The target is a bacterial MaoC-like domain-containing protein.

Target sequence: MGGLVSQLYFEDFTLGDRFRSPSKTLTDAHFLFFAGMTGDAHPIHYDDEYGRKTRFGQRLAHGLLLTSLTAVGASTLGPLIEDSIVAFVEQSSRFVAPAFIGDTILPEHEVTALERKRSAGLVTLRVTLTNQRRELVLEGQHRYLIAYRPAA

Starting minibinder sequence: SSFDSLTPQDKKKMHQELGPEDMQGLQDFMQEGMKLVKEGDNKKFEKLAKSFREKILKKFGQEMVFILAAYIFNNLN

Structure prediction before any mutation:
Amino acid sequence: MGGLVSQLYFEDFTLGDRFRSPSKTLTDAHFLFFAGMTGDAHPIHYDDEYGRKTRFGQRLAHGLLLTSLTAVGASTLGPLIEDSIVAFVEQSSRFVAPAFIGDTILPEHEVTALERKRSAGLVTLRVTLTNQRRELVLEGQHRYLIAYRPAA
Amino acid sequence: SSFDSLTPQDKKKMHQELGPEDMQGLQDFMQEGMKLVKEGDNKKFEKLAKSFREKILKKFGQEMVFILAAYIFNNLN
Repeated sequence: MGGLVSQLYFEDFTLGDRFRSPSKTLTDAHFLFFAGMTGDAHPIHYDDEYGRKTRFGQRLAHGLLLTSLTAVGASTLGPLIEDSIVAFVEQSSRFVAPAFIGDTILPEHEVTALERKRSAGLVTLRVTLTNQRRELVLEGQHRYLIAYRPAA
Repeated sequence: SSFDSLTPQDKKKMHQELGPEDMQGLQDFMQEGMKLVKEGDNKKFEKLAKSFREKILKKFGQEMVFILAAYIFNNLN
């Protein structure tokens, strides 16, 4: 179903272009499904009573759960590169502050570098997750190879 | 089915490796899992999730487990 919207090719990107994902409130379902799929069942992530007894006072989100929220497919960029994405080359996550159950997380991608290669261009994006208080929770980087616009 | 929450590369890998029965299993897991979460039956949820995870790990390996975890995560709500 790529191509249902106007597609972006490498030449269409500008430094500073921003793409946001819908905000997500971290729910019991998110925590339970993530624990179930990864096997990381530490009670700090899924047990309210346990979380209340820690210094955090509530359930803590998995770091890798937060990383999964940086997926470009959830952002406004994903549909725009369905025809042009060649490869997801690299990602990184630095966990800046804890996130807790009930937090509302807003993902954002920002173009920070554009590098022409022989057959495609390399787009580098800064990725951030901020919470409902506008505090930075995660900062990372994504790098994609994006096709050049096809000849007419 | 909504694959728009993943990169096209991840979507391509899911399409190439998962057959119709595997995709049905994923949808069944999400549906049954959400029901158990809403009922508060965490023990049944843990058993369901472990069974699904082990099946995916055995058939496809760890990378597919993470891809599906991300897929599920971005398609909840």

Every structure and binding outcome here is predicted by computation, and none is measured.

## Position 77: glutamine

Glutamine in place of Asn77, the binder's last residue, ranks worse than the starting design, which remains the reference (the best design so far). Asparagine only grazes the target's Lys24, yet with glutamine the complex cannot be modelled confidently. So faint a contact does not explain the loss.

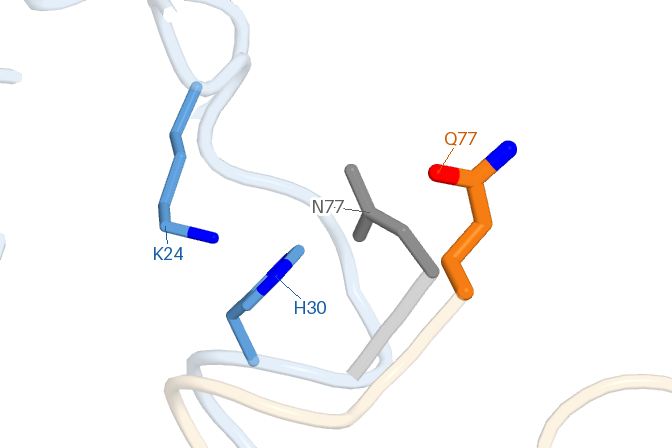
Glutamine (orange) in place of the binder's Asn77 (gray), with target residues Lys24 and His30 in blue. Throughout, dashed lines are the polar contacts of just the one model drawn; some don't hold up in repeat predictions, and the text doesn't count them.

## Position 73: leucine

With leucine in place of Phe73, in the binder's fourth helix, the variant ranks far better and becomes the reference. Phenylalanine lies against the target's His30, Leu65 and Leu69; leucine keeps the first two and exchanges Leu69 for Phe34. A smaller, branched side chain may fit this largely hydrophobic patch more comfortably than a rigid ring.

The effects reach the binder's first helix, where Gln9 gains a hydrogen bond to the backbone of target Ile85 and Lys11 meets target Gly73. This suggests that the whole binder settles a little differently.

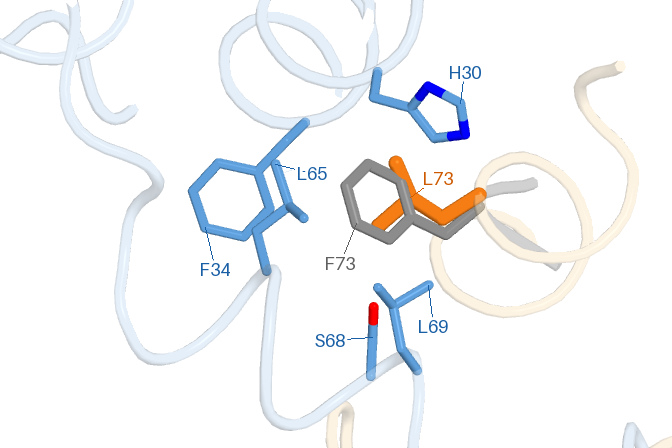
Leucine in place of Phe73, with target His30, Phe34, Leu65, Ser68 and Leu69.

## Position 74: tryptophan

Tryptophan in place of Asn74, the next residue along the binder's fourth helix, ranks far worse. In the reference, asparagine hydrogen-bonds to the backbone of target Ser68 and touches Ala74, while its own backbone bonds to target Lys24. The variant has no reliable placement, so the cause is uncertain, but a bulky indole may not fit where a small amide approaches the target's main chain.

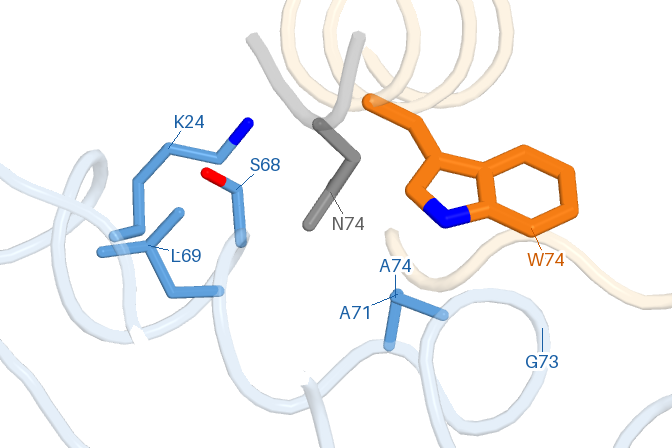
Tryptophan in place of Asn74, with target residues including Lys24, Ser68 and Ala74.

## Position 74: tyrosine

Putting tyrosine in place of the binder's Asn74 also ranks far worse, and asparagine stays. Again the prediction yields no trustworthy arrangement of the two chains. Tyrosine's hydroxyl can form hydrogen bonds, but it sits much farther out than the amide that reaches target Ser68. Together, the two aromatic variants suggest that space here is limited.

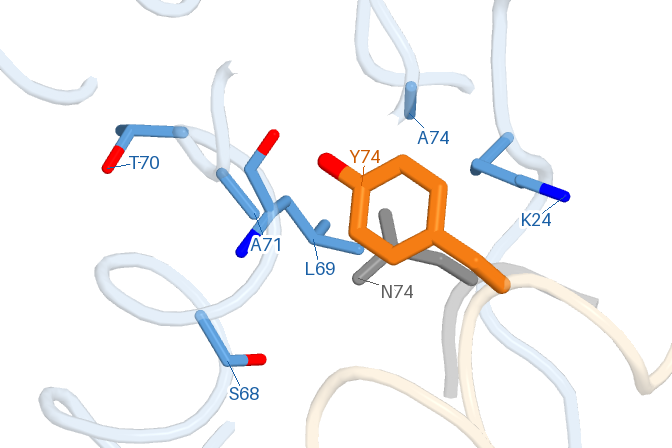
Tyrosine in place of Asn74, with target residues including Lys24, Ser68 and Ala74.

## Position 12: arginine

Arginine in place of Lys12, in the binder's first helix, ranks about the same and is not kept. Lysine just brushes the target's Glu82, whereas arginine donates a hydrogen bond to that residue's backbone. The added bond brings no clear benefit, perhaps because it replaces bonds that both groups could make with water.

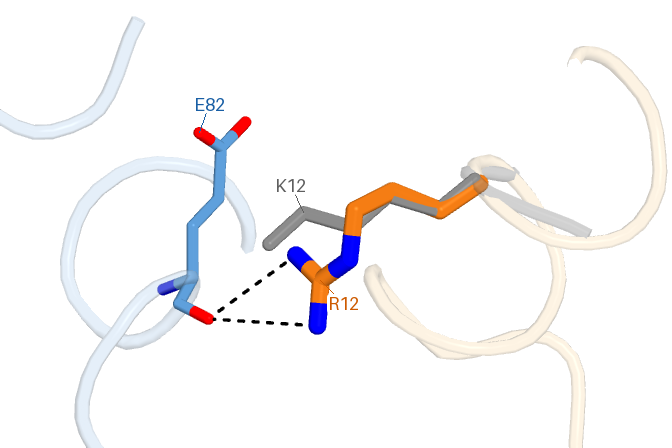
Arginine in place of Lys12, with target Glu82.

## Position 46: phenylalanine

The variant with phenylalanine in place of Glu46, in the binder's third helix, ranks better and is the new reference. Glutamate hardly reaches the target's Tyr46, but the ring rests against it and against Leu32, Ala35, Gly36 and Ala41. This mostly nonpolar surface probably suits an aromatic group better than a charged one, with the small alanines and glycine leaving room for it.

The gain comes despite the binder's Met34, Asn42 and Arg53 losing their packing against target Phe33, Leu32 and Met37, respectively.

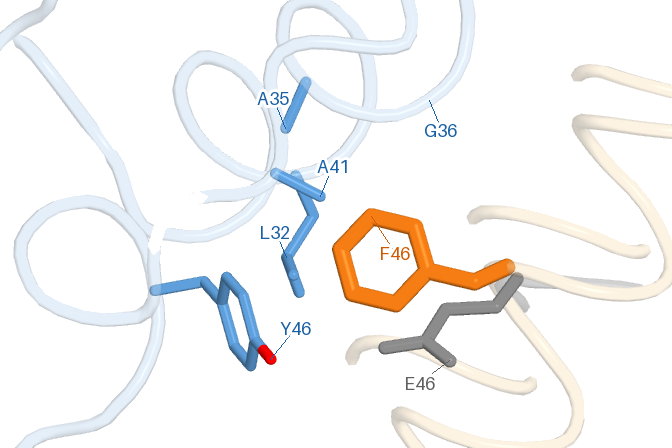
Phenylalanine in place of Glu46, with target Leu32, Ala35, Gly36, Ala41 and Tyr46.

## Position 4: leucine

Leucine in place of Asp4, in the binder's N-terminal loop, ranks better and is carried forward. Aspartate touches the target's Thr67 and hydrogen-bonds to Gln91; leucine instead lies against Leu64 and Ser68. Burying a hydrocarbon here is likely less costly than stripping water from a carboxylate.

Nearby, the backbones of binder Phe3 and Ser5 gain hydrogen bonds to target Gln91 and Val72, respectively, and binder Ser2 meets target Phe88. Packing is lost between binder Phe3 and target Thr38, and between binder Gln9 and target Ile85. Part of the benefit may thus come from how the whole loop sits.

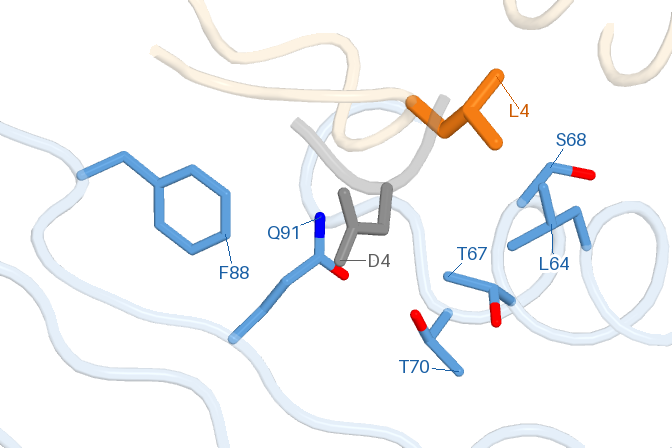
Leucine in place of Asp4, with target residues including Leu64, Thr67, Ser68 and Gln91.

## Position 73: lysine

With lysine in place of the binder's Leu73, the design ranks worse, so leucine remains. In the current reference, leucine contacts the target's His30 and Phe34. Lysine moves to Leu65, Ser68 and Leu69, bonding to the Ser68 backbone. Meanwhile the binder's N-terminal loop loses backbone hydrogen bonds to target Gln91, Val72 and Gly73. Those losses, together with a charge placed among leucines, plausibly outweigh the new bond.

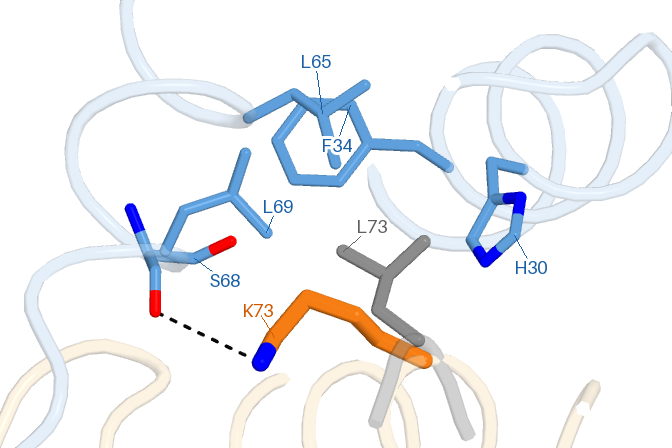
Lysine in place of Leu73, with target His30, Phe34, Leu65, Ser68 and Leu69.

## Position 11: glutamate

Glutamate in place of Lys11, in the binder's first helix, leaves the ranking essentially unchanged and is set aside. Lysine hydrogen-bonds to the backbone of target Gly73, which glutamate scarcely contacts. The binder's Ser5 also loses its backbone bonds to target Val72 and Gly73, but finds a bond to Thr67 and contact with Ala71. That rearrangement may offset the losses.

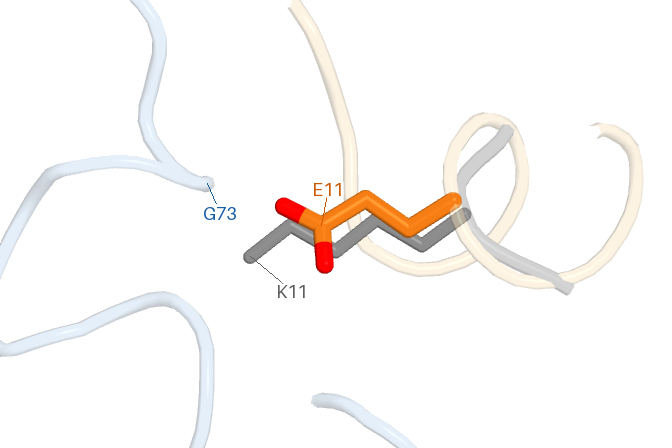
Glutamate in place of Lys11, with target Gly73.

## Position 4: methionine

Methionine in place of the binder's Leu4 ranks about level with the reference, which keeps leucine. Both side chains touch the target's Ser68, but methionine leans on Phe34 where leucine meets Leu64. This loop position appears to accept either hydrophobic residue, each finding a nonpolar partner.

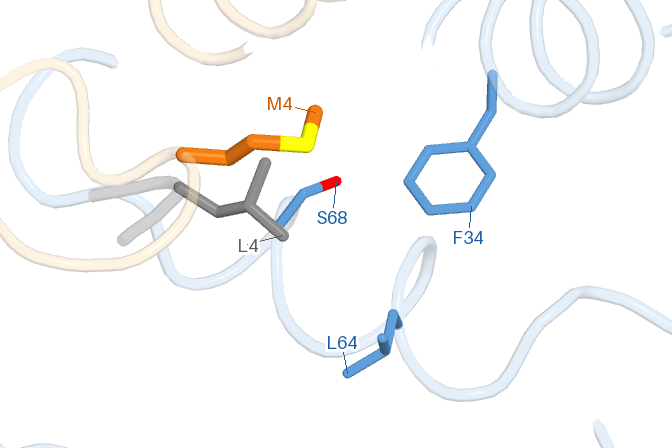
Methionine in place of Leu4, with target Phe34, Leu64 and Ser68.

## Position 37: leucine

In the binder's second helix, leucine in place of Val37 ranks about the same, and valine is retained. Valine sits against the target's Asp28, Ala29 and Leu32; the longer leucine gives up Asp28 and reaches Phe33. The binder's Phe46 also loses touch with target Leu32, so the mutation seems to redistribute packing without improving it.

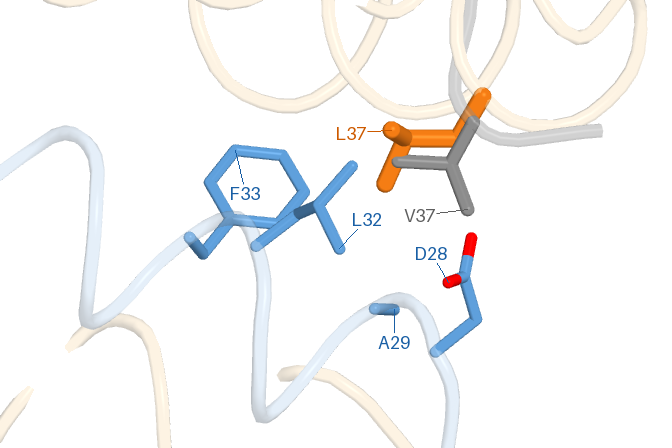
Leucine in place of Val37, with target Asp28, Ala29, Leu32 and Phe33.

## Position 41: asparagine

Asparagine in place of Asp41, in the loop between the binder's second and third helices, ranks much like the reference and is not adopted. Neither residue makes lasting contact with the target, which is consistent with the charge here mattering little.

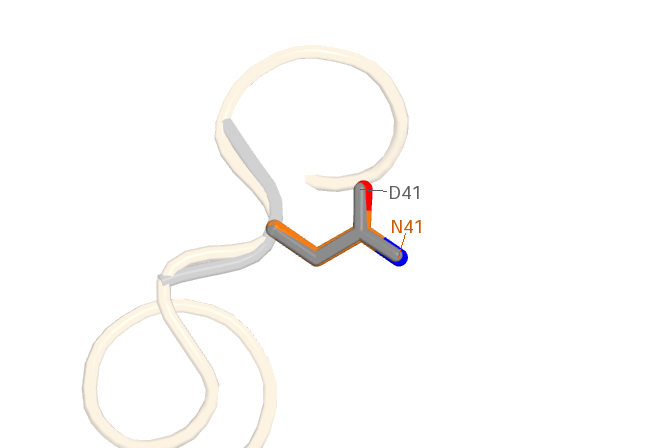
Asparagine in place of Asp41, with no target residue near enough to show.

## Position 3: methionine

A variant carrying methionine in place of Phe3, in the binder's N-terminal loop, ranks about the same, so phenylalanine stays. The ring contacts the target's Leu64, while methionine turns to Phe88 and Gln91. Both keep a backbone hydrogen bond to target Gln91, an interaction that needs no particular side chain and may help explain the tolerance.

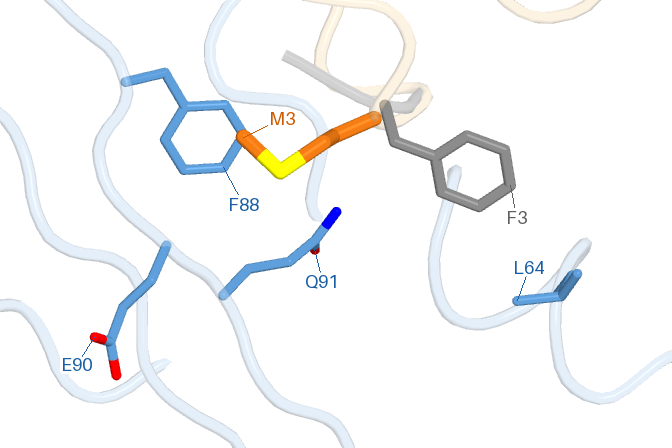
Methionine in place of Phe3, with target Leu64, Phe88, Glu90 and Gln91.

## Position 53: glutamate

Glutamate in place of Arg53, in the binder's third helix, ranks worse and is dropped. In the reference, arginine donates a hydrogen bond to the backbone of target Gly36 and lies along Met37. Glutamate retains only a glancing contact with Met37. Being shorter and unable to donate to a backbone carbonyl, it probably fails to replace either of arginine's roles.

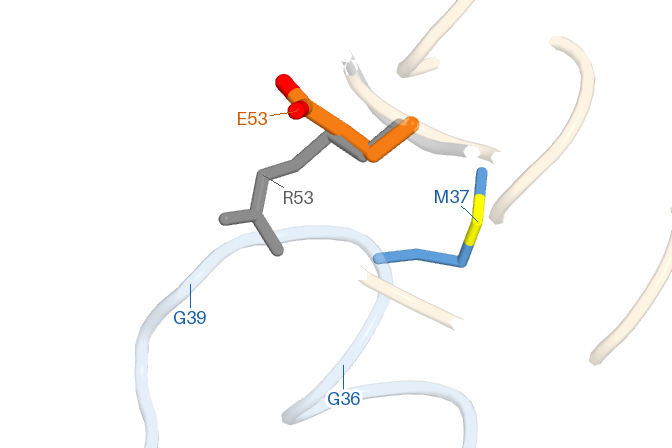
Glutamate in place of Arg53, with target Gly36, Met37 and Gly39.

## Position 11: leucine

With leucine in place of the binder's Lys11, the ranking holds roughly steady and the reference stands. The hydrogen bond to target Gly73 disappears, and leucine finds no consistent partner. Since acidic and hydrophobic replacements are both tolerated, lysine's bond appears dispensable.

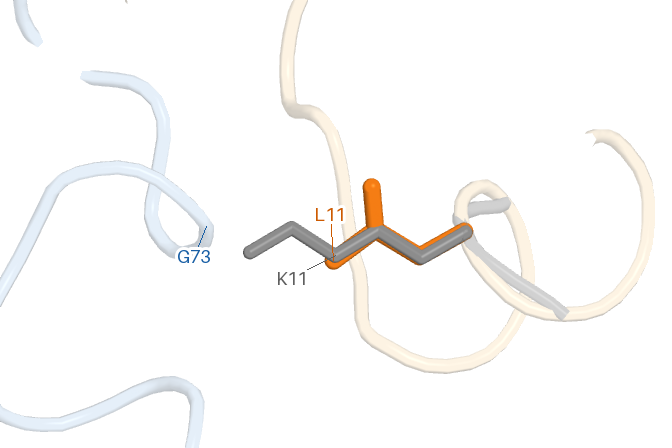
Leucine in place of Lys11, with target Gly73.

## Position 5: aspartate

Aspartate in place of Ser5, in the binder's N-terminal loop, ranks on a par with the reference and is not kept. It preserves serine's backbone bonds to the target's Val72 and Gly73 and its contact with Phe88. It also adds packing against Ala71 and Val72, and hydrogen bonds to Tyr144 and the Val72 backbone. The cost of partly burying a charge may cancel these gains.

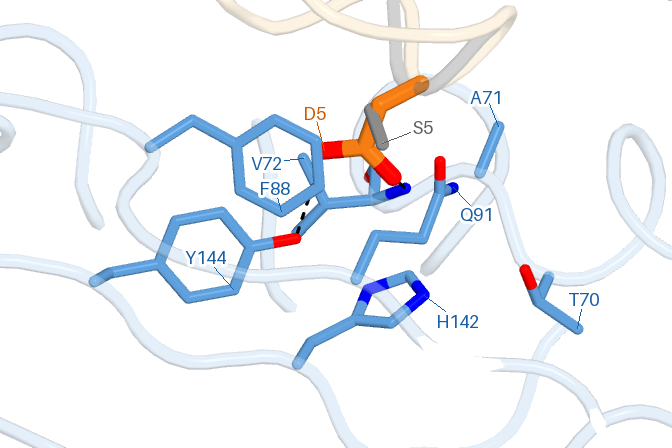
Aspartate in place of Ser5, with target residues including Ala71, Val72, Phe88 and Tyr144.

## Position 66: tyrosine

Tyrosine in place of Phe66, in the binder's fourth helix, ranks about the same, leaving the reference as it is. Phenylalanine has no persistent target contact and tyrosine only skims the target's Thr38, so the added hydroxyl is probably too peripheral to matter.

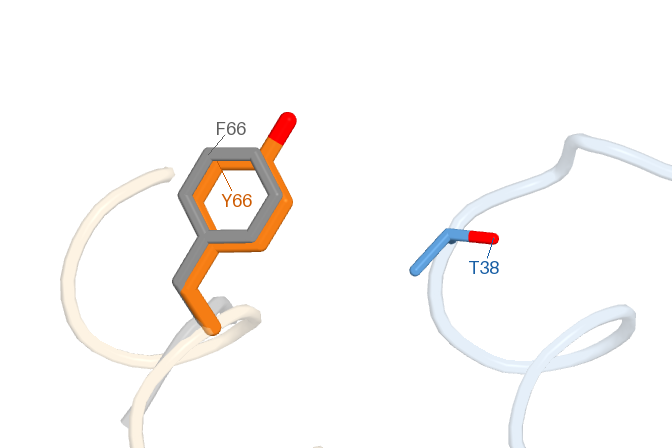
Tyrosine in place of Phe66, with target Thr38.

## What the target wants

The best design carries leucine in place of Asp4, phenylalanine in place of Glu46 and leucine in place of Phe73. It ranks far better than the start, and its interface is predicted with confidence.

Final sequence: SSFLSLTPQDKKKMHQELGPEDMQGLQDFMQEGMKLVKEGDNKKFFKLAKSFREKILKKFGQEMVFILAAYILNNLN

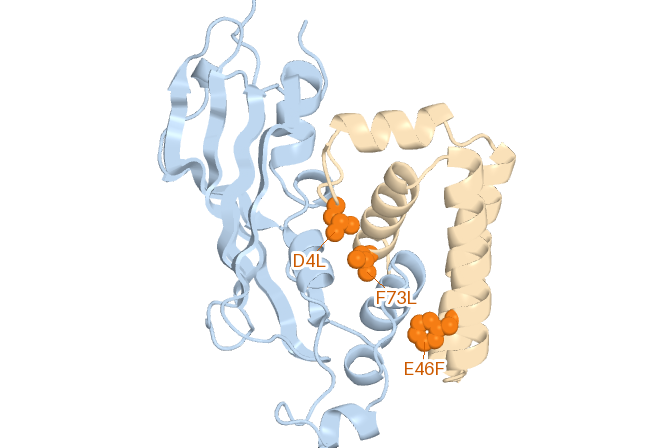
The final complex, with the target pale blue, the binder pale orange and the side chains that differ from the start as orange spheres.

The predictions favor a hydrophobic face against the target helix bearing Ala29, Leu32, Phe33 and Met37. The binder's Phe29, Met34, Val37, Phe45, Phe52, Ala69, Ile72 and Leu76 supply it, although among these only position 37 is varied. Phenylalanine at binder position 46 extends that face toward target Tyr46, and leucine at 73 suits the patch around target His30 and Phe34 better than phenylalanine or lysine.

They also favor an N-terminal loop whose backbone bonds to target Val72, Gly73 and Gln91, with leucine or methionine at binder position 4. Among the binder's polar residues, they support keeping Arg53, which reaches the backbone of target Gly36, and the compact Asn74.

The changes they disfavor in the binder are large aromatics at 74, lysine at 73, glutamate at 53 and, for unclear reasons, glutamine at 77. The mutations tried at 3, 5, 11, 12, 37, 41 and 66 make little difference, even where they add hydrogen bonds, so an extra contact alone is no assurance of stronger predicted binding.